Designing an antibody Fv against a deaminase immunity protein

The target was the double-stranded DNA deaminase immunity protein of Burkholderia cenocepacia. Its site comprised several strands and adjoining loops, mixing acidic, polar and hydrophobic side chains.

Target sequence: MYADDFDGEIEIDEVDSLVEFLSRRPAFDANNFVLTFEESGFPQLNIFAKNDIAVVYYMDIGENFVSKGNSASGGTEKFYENKLGGEVDLSKDCVVSKEQMIEAAKQFFATKQRPEQLTWSEL

Starting Fv: VH: QITLKESGPTLVKPTQTLTLTCTVSGFPLILYDMNWIRQPPGKALEWLGVIYLFDTTYYNAAFMSRLTITKDNSKNQVVLTMNNMDPVDTATYYCARSKKLLRISPFDYWGQGTLVTVSS VL: DIQMTQSPSSLSASVGDRVTITCKASQDISNRLAWYQQKPGKAPKLLIYDASSRATGVPDRFSGSGYGTDFTFTISSLQPEDIATYFCQQAYDYPVTFGQGTKLEIK

In silico complex, binder last:
Amino acid sequence: MYADDFDGEIEIDEVDSLVEFLSRRPAFDANNFVLTFEESGFPQLNIFAKNDIAVVYYMDIGENFVSKGNSASGGTEKFYENKLGGEVDLSKDCVVSKEQMIEAAKQFFATKQRPEQLTWSEL
Amino acid sequence: QITLKESGPTLVKPTQTLTLTCTVSGFPLILYDMNWIRQPPGKALEWLGVIYLFDTTYYNAAFMSRLTITKDNSKNQVVLTMNNMDPVDTATYYCARSKKLLRISPFDYWGQGTLVTVSS
Amino acid sequence: DIQMTQSPSSLSASVGDRVTITCKASQDISNRLAWYQQKPGKAPKLLIYDASSRATGVPDRFSGSGYGTDFTFTISSLQPEDIATYFCQQAYDYPVTFGQGTKLEIK
């Protein structure tokens, strides 16, 4: 599986390597991950992570989804799109735990399909 | 078929604000980073800035005080705004796409370019 | 900013010749180098990325090599349609910077 973060691209062949990679926070106590099996880059998981929280996107041509968290509060949480900053304000309604993000990524790694371990909102 | 097309050509006077629109088709704009590059007559290409998938921007420091890049995914448009134009800003302006790889990616598709002339 | 220096600035060669253009970075850029072809009055076209990978649909006669600071672009057998200016571009750090170009003409 091709994987990309703030520090570059690697290839991941094992679940333990995936979990280790998803724990990386190179800048701003944050990262942005892209996980895909295709050279086209789609379908992909695109993951904003900061500390122990994340927002997960499943993106494919014509179909885009964002994680739905357990909070119904309004407001936004700040994430970072790249190691230079690139601040992105994302709805708190989309925020999931780091553990939920890792389980979703594991399911994507195993199935190549949109993870069922998360609740999704269609974009 | 993937296409990018810059608005123009444009004539502006010194001190005026330039606005260029890049209209894209054949790919979903939300899935790619979009760049603006210019080429002054007889000179090397100059990268101006990028707007990322989720609308964050990064600008070349030489231009950042007067440069704004925005996009509208529903209209398939990327907009360059450049304030306080000067005759030295006369160039062909290009929009170009790059893949979201979180590192600097090459520009795989470019617009045809648009001439911007700055003169009194 | 990372300065990219190309040589030669212009080149004249015959159809069928092997053409070589070099690009030097002012610092180590790993393999983060791209080559573009720009025909008169047209936008640049991506030929090579990551120093040696051909973009989709690019003929096999175009190749690249190098790592670190010194990079080479080669046309193995020059064709009439290869009349263009060729640019290198570093993709290592912002701002993205380009070489000044090499103008290629056919004798």
């Amino acid at each position: 599986m091709y994987a990309d973060d703030f520090d570059g691209e690697i290839e991941i062949d094992e679940v333990d390597s995936l979990v280790e990679f998803l724990s990386r926070r190179p800048a701003f106590d944050a990262n942005n991950f892209v996980l895909t099996f295709e050279e086209s880059g789609f379908p992909q998981l695109n993951i904003f992570a900061k500390n122990d929280i994340a927002v997960v996107y499943y993106m494919d041509i014509g179909e885009n989804f964002v994680s739905k968290g357990n909070s119904a509060s309004g407001g936004t949480e700040k994430f970072y799109e790249n190691k230079l900053g690139g601040e992105v304000d994302l709805s708190k309604d989309c925020v999931v735990s780091k553990e939920q993000m890792i389980e979703a990524a594991k399911q994507f790694f195993a199935t190549k399909q949109r993870p069922e371990q998360l609740t999704w909102s269609e974009l | 078929q993937i296409t990018l097309k810059e608005s123009g050509p444009t004539l502006v006077k010194p001190t005026q604000t330039l606005t260029l629109t890049c209209t894209v088709s054949g790919f979903p704009l939300i899935l790619y980073d979009m760049n603006w590059i210019r080429q002054p007559p007889g000179k090397a290409l100059e990268w101006l800035g990028v707007i990322y998938l989720f609308d964050t921007t990064y600008y070349n420091a030489a231009f950042m005080s007067r440069l704004t890049i925005t996009k509208d995914n529903s209209k398939n448009q990327v907009v360059l705004t450049m304030n306080n134009m000067d005759p030295v800003d006369t160039a062909t302006y290009y929009c170009a796409r790059s893949k979201k790889l979180l590192r600097i990616s090459p520009f795989d598709y470019w617009g045809q370019g648009t001439l911007v002339t700055v003169s009194s | 900013d990372i300065q990219m220096t190309q040589s030669p600035s212009s080149l004249s060669a015959s159809v069928g010749d092997r053409v070589t253009i070099t690009c030097k970075a002012s610092q180590d850029i790993s393999n983060r180098l791209a080559w573009y072809q720009q025909k008169p009055g047209k936008a640049p076209k991506l030929l090579i990325y990551d120093a040696s990978s051909r973009a989709t649909g690019v003929p096999d006669r175009f190749s690249g090599s190098g790592y670190g600071t010194d990079f080479t672009f080669t046309i193995s057998s020059l064709q009439p349609e290869d009349i263009a200016t060729y640019f290198c571009q570093q993709a290592y750090d912002y701002p993205v910077t380009f070489g000044q170009g090499t103008k290629l003409e056919i004798k």

All structures and binding effects described here were computed, not measured. Numbering is sequential along each chain, without an antibody scheme. Binder residues are marked heavy or light, and all others belong to the target. Each step modified the template, meaning the best design so far.

1. Heavy Phe54 to Ile and heavy Asp55 to Tyr in CDR-H2 were combined with heavy Leu101 to Asn in CDR-H3. The starting Fv could not be placed reliably, so its contacts were unknown. The variant scored below the template and also lacked a dependable pose.

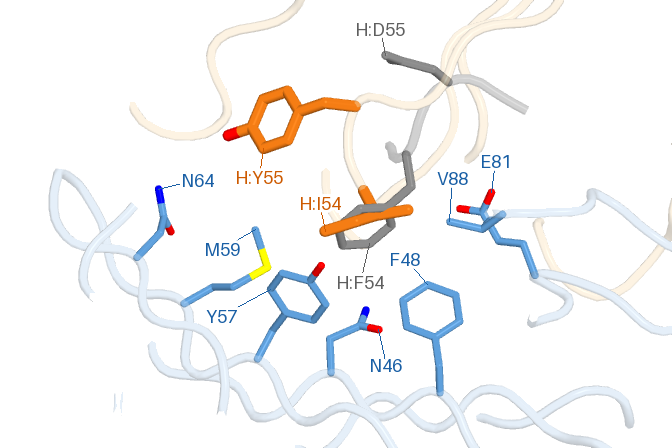
Heavy Phe54 to Ile and heavy Asp55 to Tyr near Phe48, Tyr57 and Glu81, with old side chains gray, new ones orange and target residues blue. Dashes in these pictures mark polar contacts in a single prediction; the text counts only contacts that most of the models share.

2. In CDR-H1, heavy Ile30 to Tyr and heavy Leu31 to Val accompanied heavy Lys99 to Asn in CDR-H3. They were predicted to diminish binding slightly. Placement remained too uncertain to suggest why.

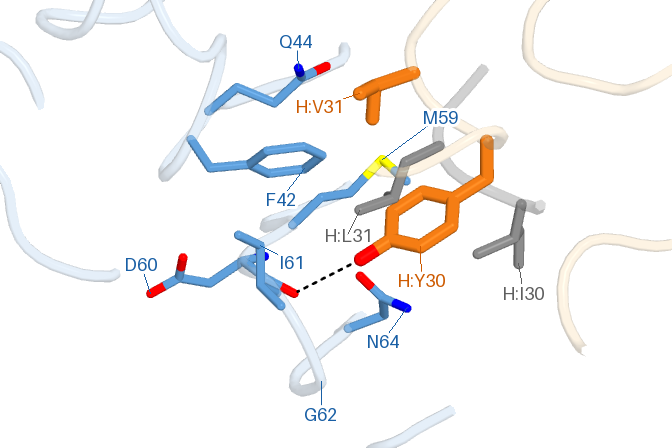
Heavy Ile30 to Tyr and heavy Leu31 to Val near Phe42, Met59 and Ile61.

3. Heavy Leu53 to Val and heavy Thr56 to Ser shortened two CDR-H2 side chains, alongside heavy Lys99 to Val. The result was expected to be a weaker binder, again without interpretable contacts.

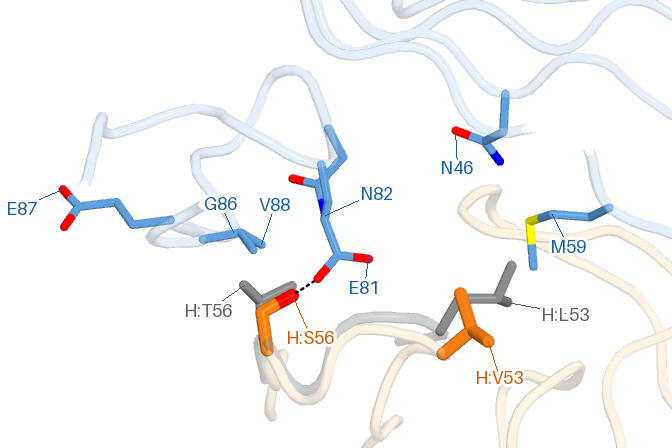
Heavy Thr56 to Ser and heavy Leu53 to Val near Met59, Glu81 and Gly86.

4. Heavy Leu31 to Gln, heavy Phe54 to Asn and heavy Leu101 to Val reduced hydrophobic surface in all three heavy loops. The set was predicted to be deleterious, and no trustworthy pose emerged.

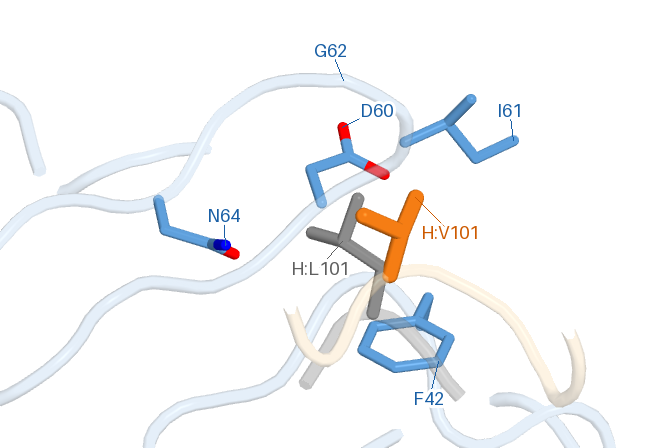
Heavy Leu101 to Val near Phe42 and Ile61, with the old binder overlaid on the new pose.

5. Heavy Leu53 to Val was tried alone. It scored above the template and replaced it. The Fv now had a credible pose, with the valine only grazing Met59 and Glu81. The shorter side chain may have helped CDR-H2 settle, although it had not been enough amid the other substitutions of step 3.

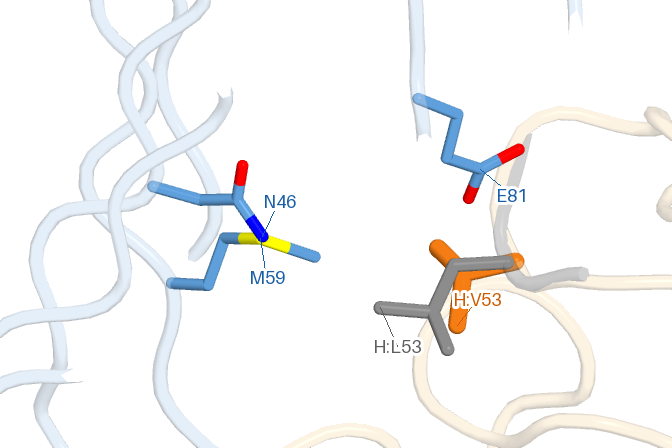
Heavy Leu53 to Val near Asn46, Met59 and Glu81.

6. Heavy Tyr52 to Phe and heavy Lys100 to Asn came with light Arg32 to Lys in CDR-L1. The tyrosine had rested against Glu81, the lysine had formed a salt bridge with it, and the arginine had lacked a stable contact. The trio was predicted to boost binding greatly and was kept. Heavy Phe52 touched Glu81 and Leu84, heavy Asn100 hydrogen-bonded to Gln44, and light Lys32 paired with Glu9. Glu81 gained a backbone hydrogen bond from heavy Thr56 and escaped the like charge of heavy Asp33. Better seating around Glu81 plausibly helped, but no substitution was isolated.

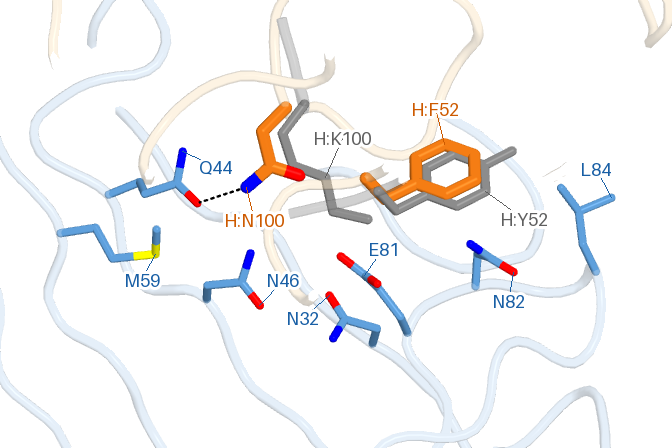
Heavy Lys100 to Asn and heavy Tyr52 to Phe near Gln44, Glu81 and Leu84.

7. Heavy Leu102 to His altered a CDR-H3 residue lying against Asp4, Asp5, Asn32, Phe33 and Val34. It was predicted to be neutral and was not adopted. Histidine made hydrogen bonds to Asn32 and, through its backbone, Asp4, perhaps offset by the loss of the salt bridge between light Lys32 and Glu9.

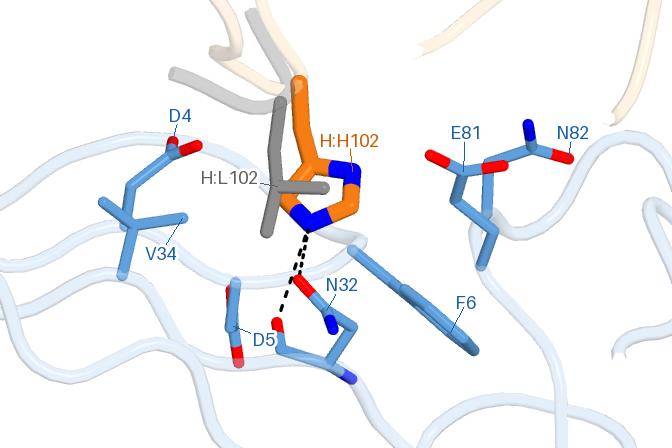
Heavy Leu102 to His near Asp4, Asp5 and Asn32.

8. Heavy Phe52 to Tyr, heavy Tyr58 to Met and heavy Asn100 to His replaced two rings touching Leu84 and the partner of Gln44. This design scored far below the template. Methionine still reached Leu84 and histidine bonded to Gln44 and Asn46, but heavy Tyr52 lost Leu84. The backbones of heavy Val53 and heavy Phe54 also released Glu81, suggesting that CDR-H2 had been unseated.

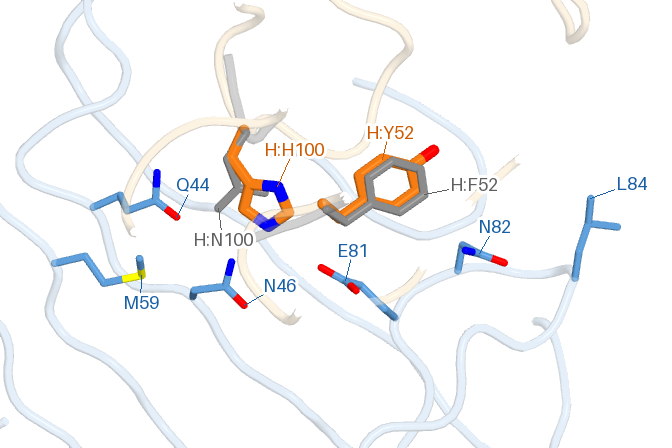
Heavy Asn100 to His and heavy Phe52 to Tyr near Gln44, Asn46 and Glu81.

9. Heavy Thr56 to Ser joined light Asn31 to Ser and light Ser53 to Thr. Only the threonine had held steady contacts, bonding to Glu81 and touching Gly86. The variant scored level with the template, which stayed. Heavy Ser56 preserved those contacts and added a hydrogen bond to Asn82, while both light positions remained unengaged.

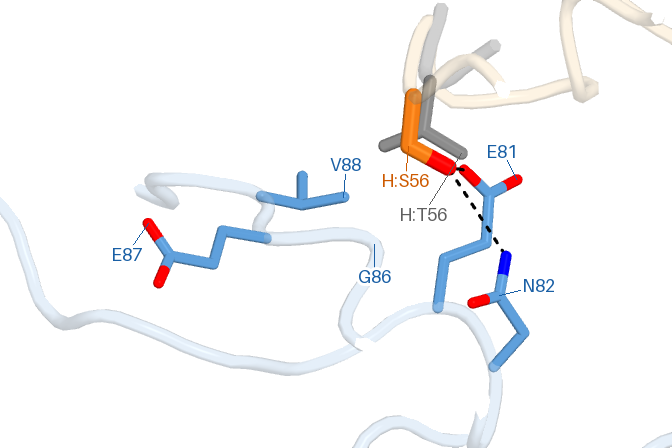
Heavy Thr56 to Ser near Glu81, Asn82 and Gly86.

10. Heavy Ile30 to Met, heavy Lys99 to Val and heavy Ser105 to Gly were made together. The isoleucine had brushed Met59 and Asn64, the lysine had touched Ser40 and bonded to the Glu39 backbone, and the serine had no regular partner. Expected to be a stronger binder, this became the template. None of the new residues made a substantial contact, so the benefit may have come from rearranging CDR-H3. Heavy Asn100 now bonded to the Ser40 backbone and heavy Leu101 reached Glu39, while heavy Leu102 left Asp4, Asp5 and Asn32. Heavy Asp33 again lay near Glu81.

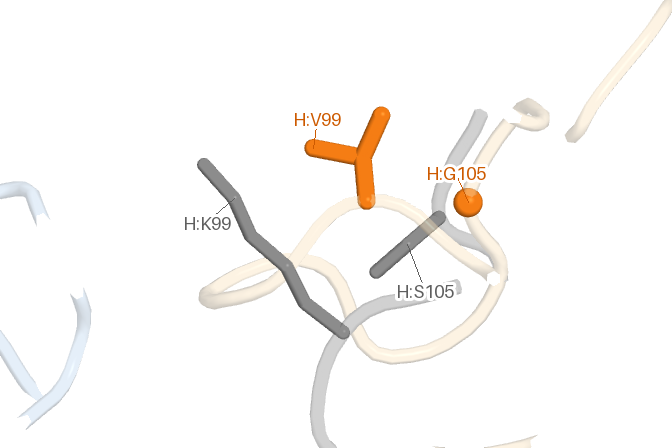
Heavy Lys99 to Val and heavy Ser105 to Gly, with the old binder overlaid on the new pose and no target residue within drawing range.

11. Heavy Thr56 to Tyr replaced a residue that had held Glu81 through both backbone and side chain while lying against Gly86 and Glu87. The substitution was predicted to diminish binding sharply. The Fv could no longer be placed reliably, probably because the ring was too bulky for this close approach.

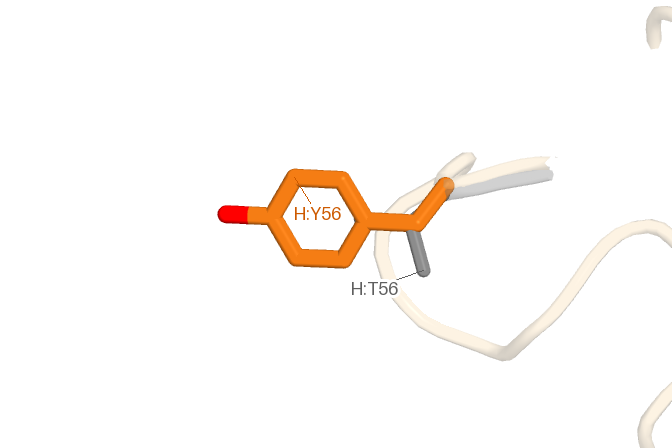
Heavy Thr56 to Tyr, with the old binder overlaid on the new pose and no target residue within drawing range.

12. Heavy Phe52 to Ile, heavy Phe54 to Glu and heavy Asn100 to Lys came next. Heavy Phe54 had nestled among Asn46, Phe48, Tyr57, Met59, Glu81 and Val88, heavy Phe52 had touched Glu81 and Leu84, and heavy Asn100 had bonded to Ser40. The variant was expected to be a far weaker binder, and its pose became uncertain. A carboxylate in a largely hydrophobic pocket beside Glu81 was a likely cause, though the other substitutions may have contributed.

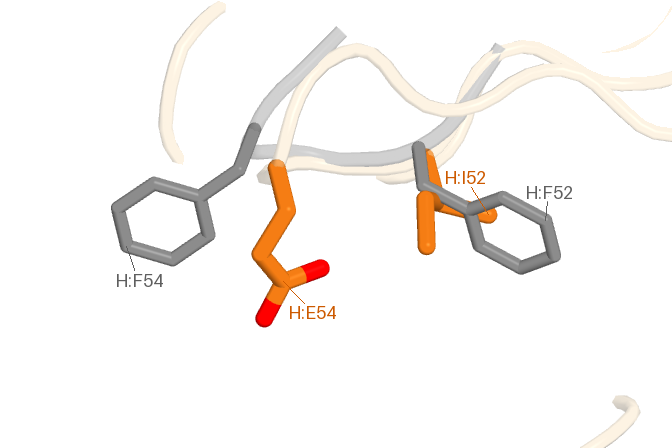
Heavy Phe54 to Glu and heavy Phe52 to Ile, with the old binder overlaid on the new pose and no target residue within drawing range.

13. Heavy Leu31 to Ala trimmed a side chain touching Phe42, Met59 and Ile61. Predicted binding hardly changed, and the template stayed. Alanine retained only Phe42, so the other contacts were perhaps dispensable, or balanced by gains such as heavy Met30 meeting Asn64.

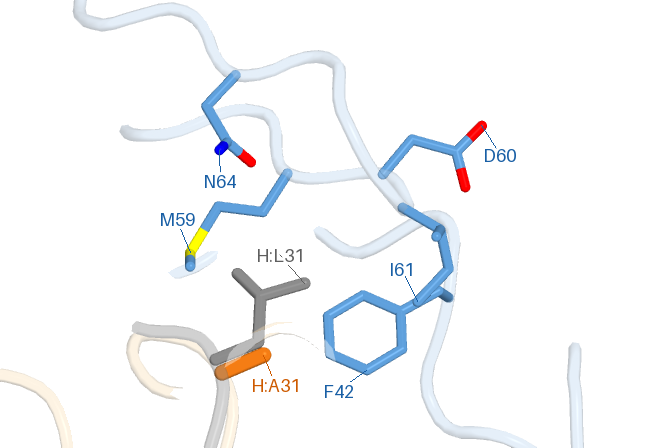
Heavy Leu31 to Ala near Phe42, Met59 and Ile61.

14. Heavy Thr56 to Ser, at the Glu81 contact, accompanied heavy Ile104 to Val and heavy Pro106 to Lys, at CDR-H3 positions without lasting target contacts. The combination was predicted to be deleterious. Serine still held Glu81 and the other two remained unengaged, but heavy Phe52 lost Leu84 and heavy Leu101 lost Glu39, possibly reflecting altered loop shape.

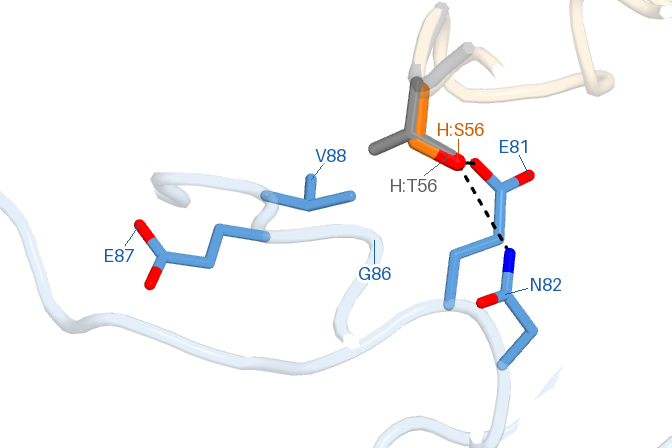
Heavy Thr56 to Ser beside Glu81, Gly86 and Glu87.

15. Heavy Thr56 to Ser was made alone, where threonine had contacted Glu81, Gly86 and Glu87. It was predicted to be neutral and was not carried forward. Serine lost Glu87, gained Asn82 and kept both bonds to Glu81, so a small hydroxyl residue apparently sufficed. This implicated the two CDR-H3 substitutions in the decline at step 14.

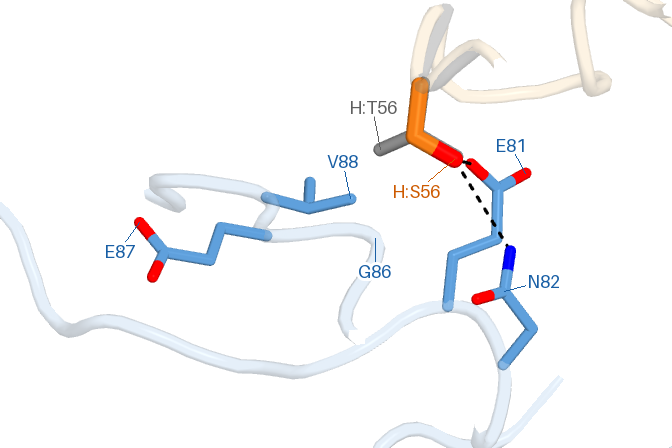
Heavy Thr56 to Ser beside Glu81, Asn82 and Glu87.

16. Heavy Asn100 to Ser and heavy Leu101 to Pro were joined by light Ala91 to Tyr in CDR-L3. The asparagine had bonded to Ser40, the leucine had covered Tyr2, Glu39 and Gly41, and the alanine had no stable partner. The design scored below the template. Serine kept the bond, proline touched Thr36 and Gly41, and tyrosine found no partner. Heavy Leu102 and heavy Arg103 lost contacts with Glu9, perhaps because proline constrained the loop.

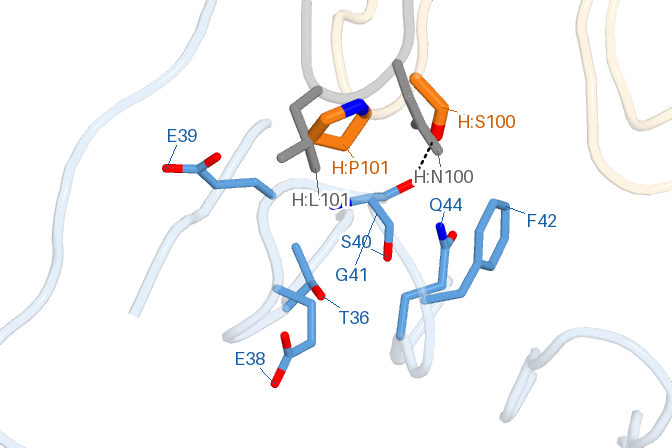
Heavy Leu101 to Pro and heavy Asn100 to Ser near Thr36, Ser40 and Gly41.

17. Heavy Arg103 to Ile changed a residue with a salt bridge to Asp4 and hydrogen bonds to Asp5, Glu9, Asn32 and Glu81. It was predicted to be strongly deleterious. Isoleucine merely leaned on Asp7 and Gly8, and heavy Thr56 lost its backbone bond to Glu81. This acidic patch apparently needed the charge, reach and hydrogen-bond donors of arginine.

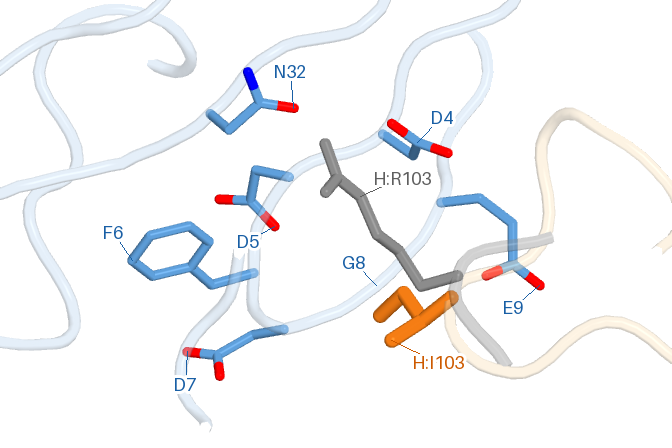
Heavy Arg103 to Ile near Asp4, Asp5, Glu9 and Asn32.

18. Heavy Thr56 to Ser was combined with heavy Ser98 to Glu and heavy Leu102 to Ser. The threonine had held Glu81, the original serine had lacked steady contacts, and the leucine had rested on Glu9. The variant scored about level with the template and was set aside. Heavy Ser56 retained Glu81, heavy Glu98 stayed unengaged, and heavy Ser102 hydrogen-bonded to Glu9, seemingly an even exchange for packing.

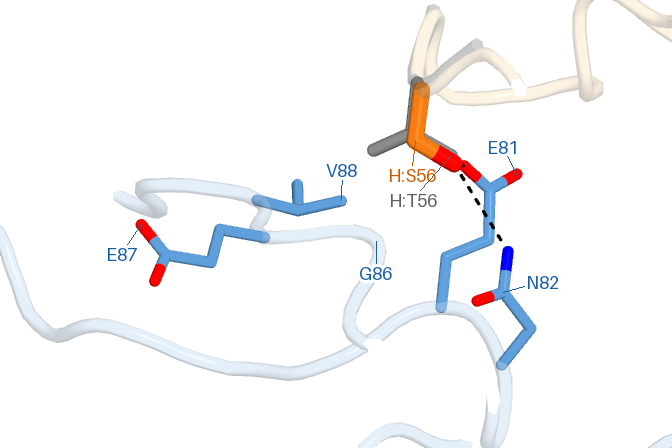
Heavy Thr56 to Ser with Glu81, Asn82 and Gly86.

The best design was the template from step 10, which scored far above the start. It carried heavy Leu53 to Val from step 5; heavy Tyr52 to Phe, heavy Lys100 to Asn and light Arg32 to Lys from step 6; and heavy Ile30 to Met, heavy Lys99 to Val and heavy Ser105 to Gly from step 10.

Final Fv: VH: QITLKESGPTLVKPTQTLTLTCTVSGFPLMLYDMNWIRQPPGKALEWLGVIFVFDTTYYNAAFMSRLTITKDNSKNQVVLTMNNMDPVDTATYYCARSVNLLRIGPFDYWGQGTLVTVSS VL: DIQMTQSPSSLSASVGDRVTITCKASQDISNKLAWYQQKPGKAPKLLIYDASSRATGVPDRFSGSGYGTDFTFTISSLQPEDIATYFCQQAYDYPVTFGQGTKLEIK

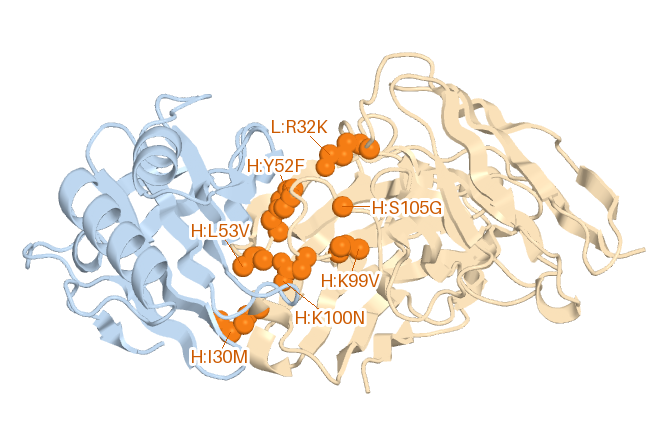
The final complex, with the target pale blue, the binder pale orange and side chains differing from the start as orange spheres.

The predictions favored an interface carried mainly by CDR-H2 and CDR-H3. In CDR-H2, this meant backbone hydrogen bonds around Glu81, with compact heavy Val53 and a small hydroxyl residue, Thr or Ser, at heavy position 56. Heavy Phe54 filled the hydrophobic pocket, and heavy Phe52 joined heavy Tyr58 and light Tyr94 around Leu84, although none of these rings was tested alone. In CDR-H3, the predictions favored heavy Arg103 against the acidic patch at Asp4. Small, neutral heavy Asn100, hydrophobic heavy Leu101 and positive light Lys32 opposite Glu9 had support only from combined substitutions.

Heavy positions 31 and 102 tolerated change, and extra hydrogen bonds did not by themselves improve predicted binding. The predictions argued against bulk at heavy position 56 and an aliphatic residue at heavy position 103. Less certainly, they disfavored an acid at heavy position 54, Tyr or Ile at heavy position 52, Lys or His at heavy position 100, and adding or removing proline in CDR-H3.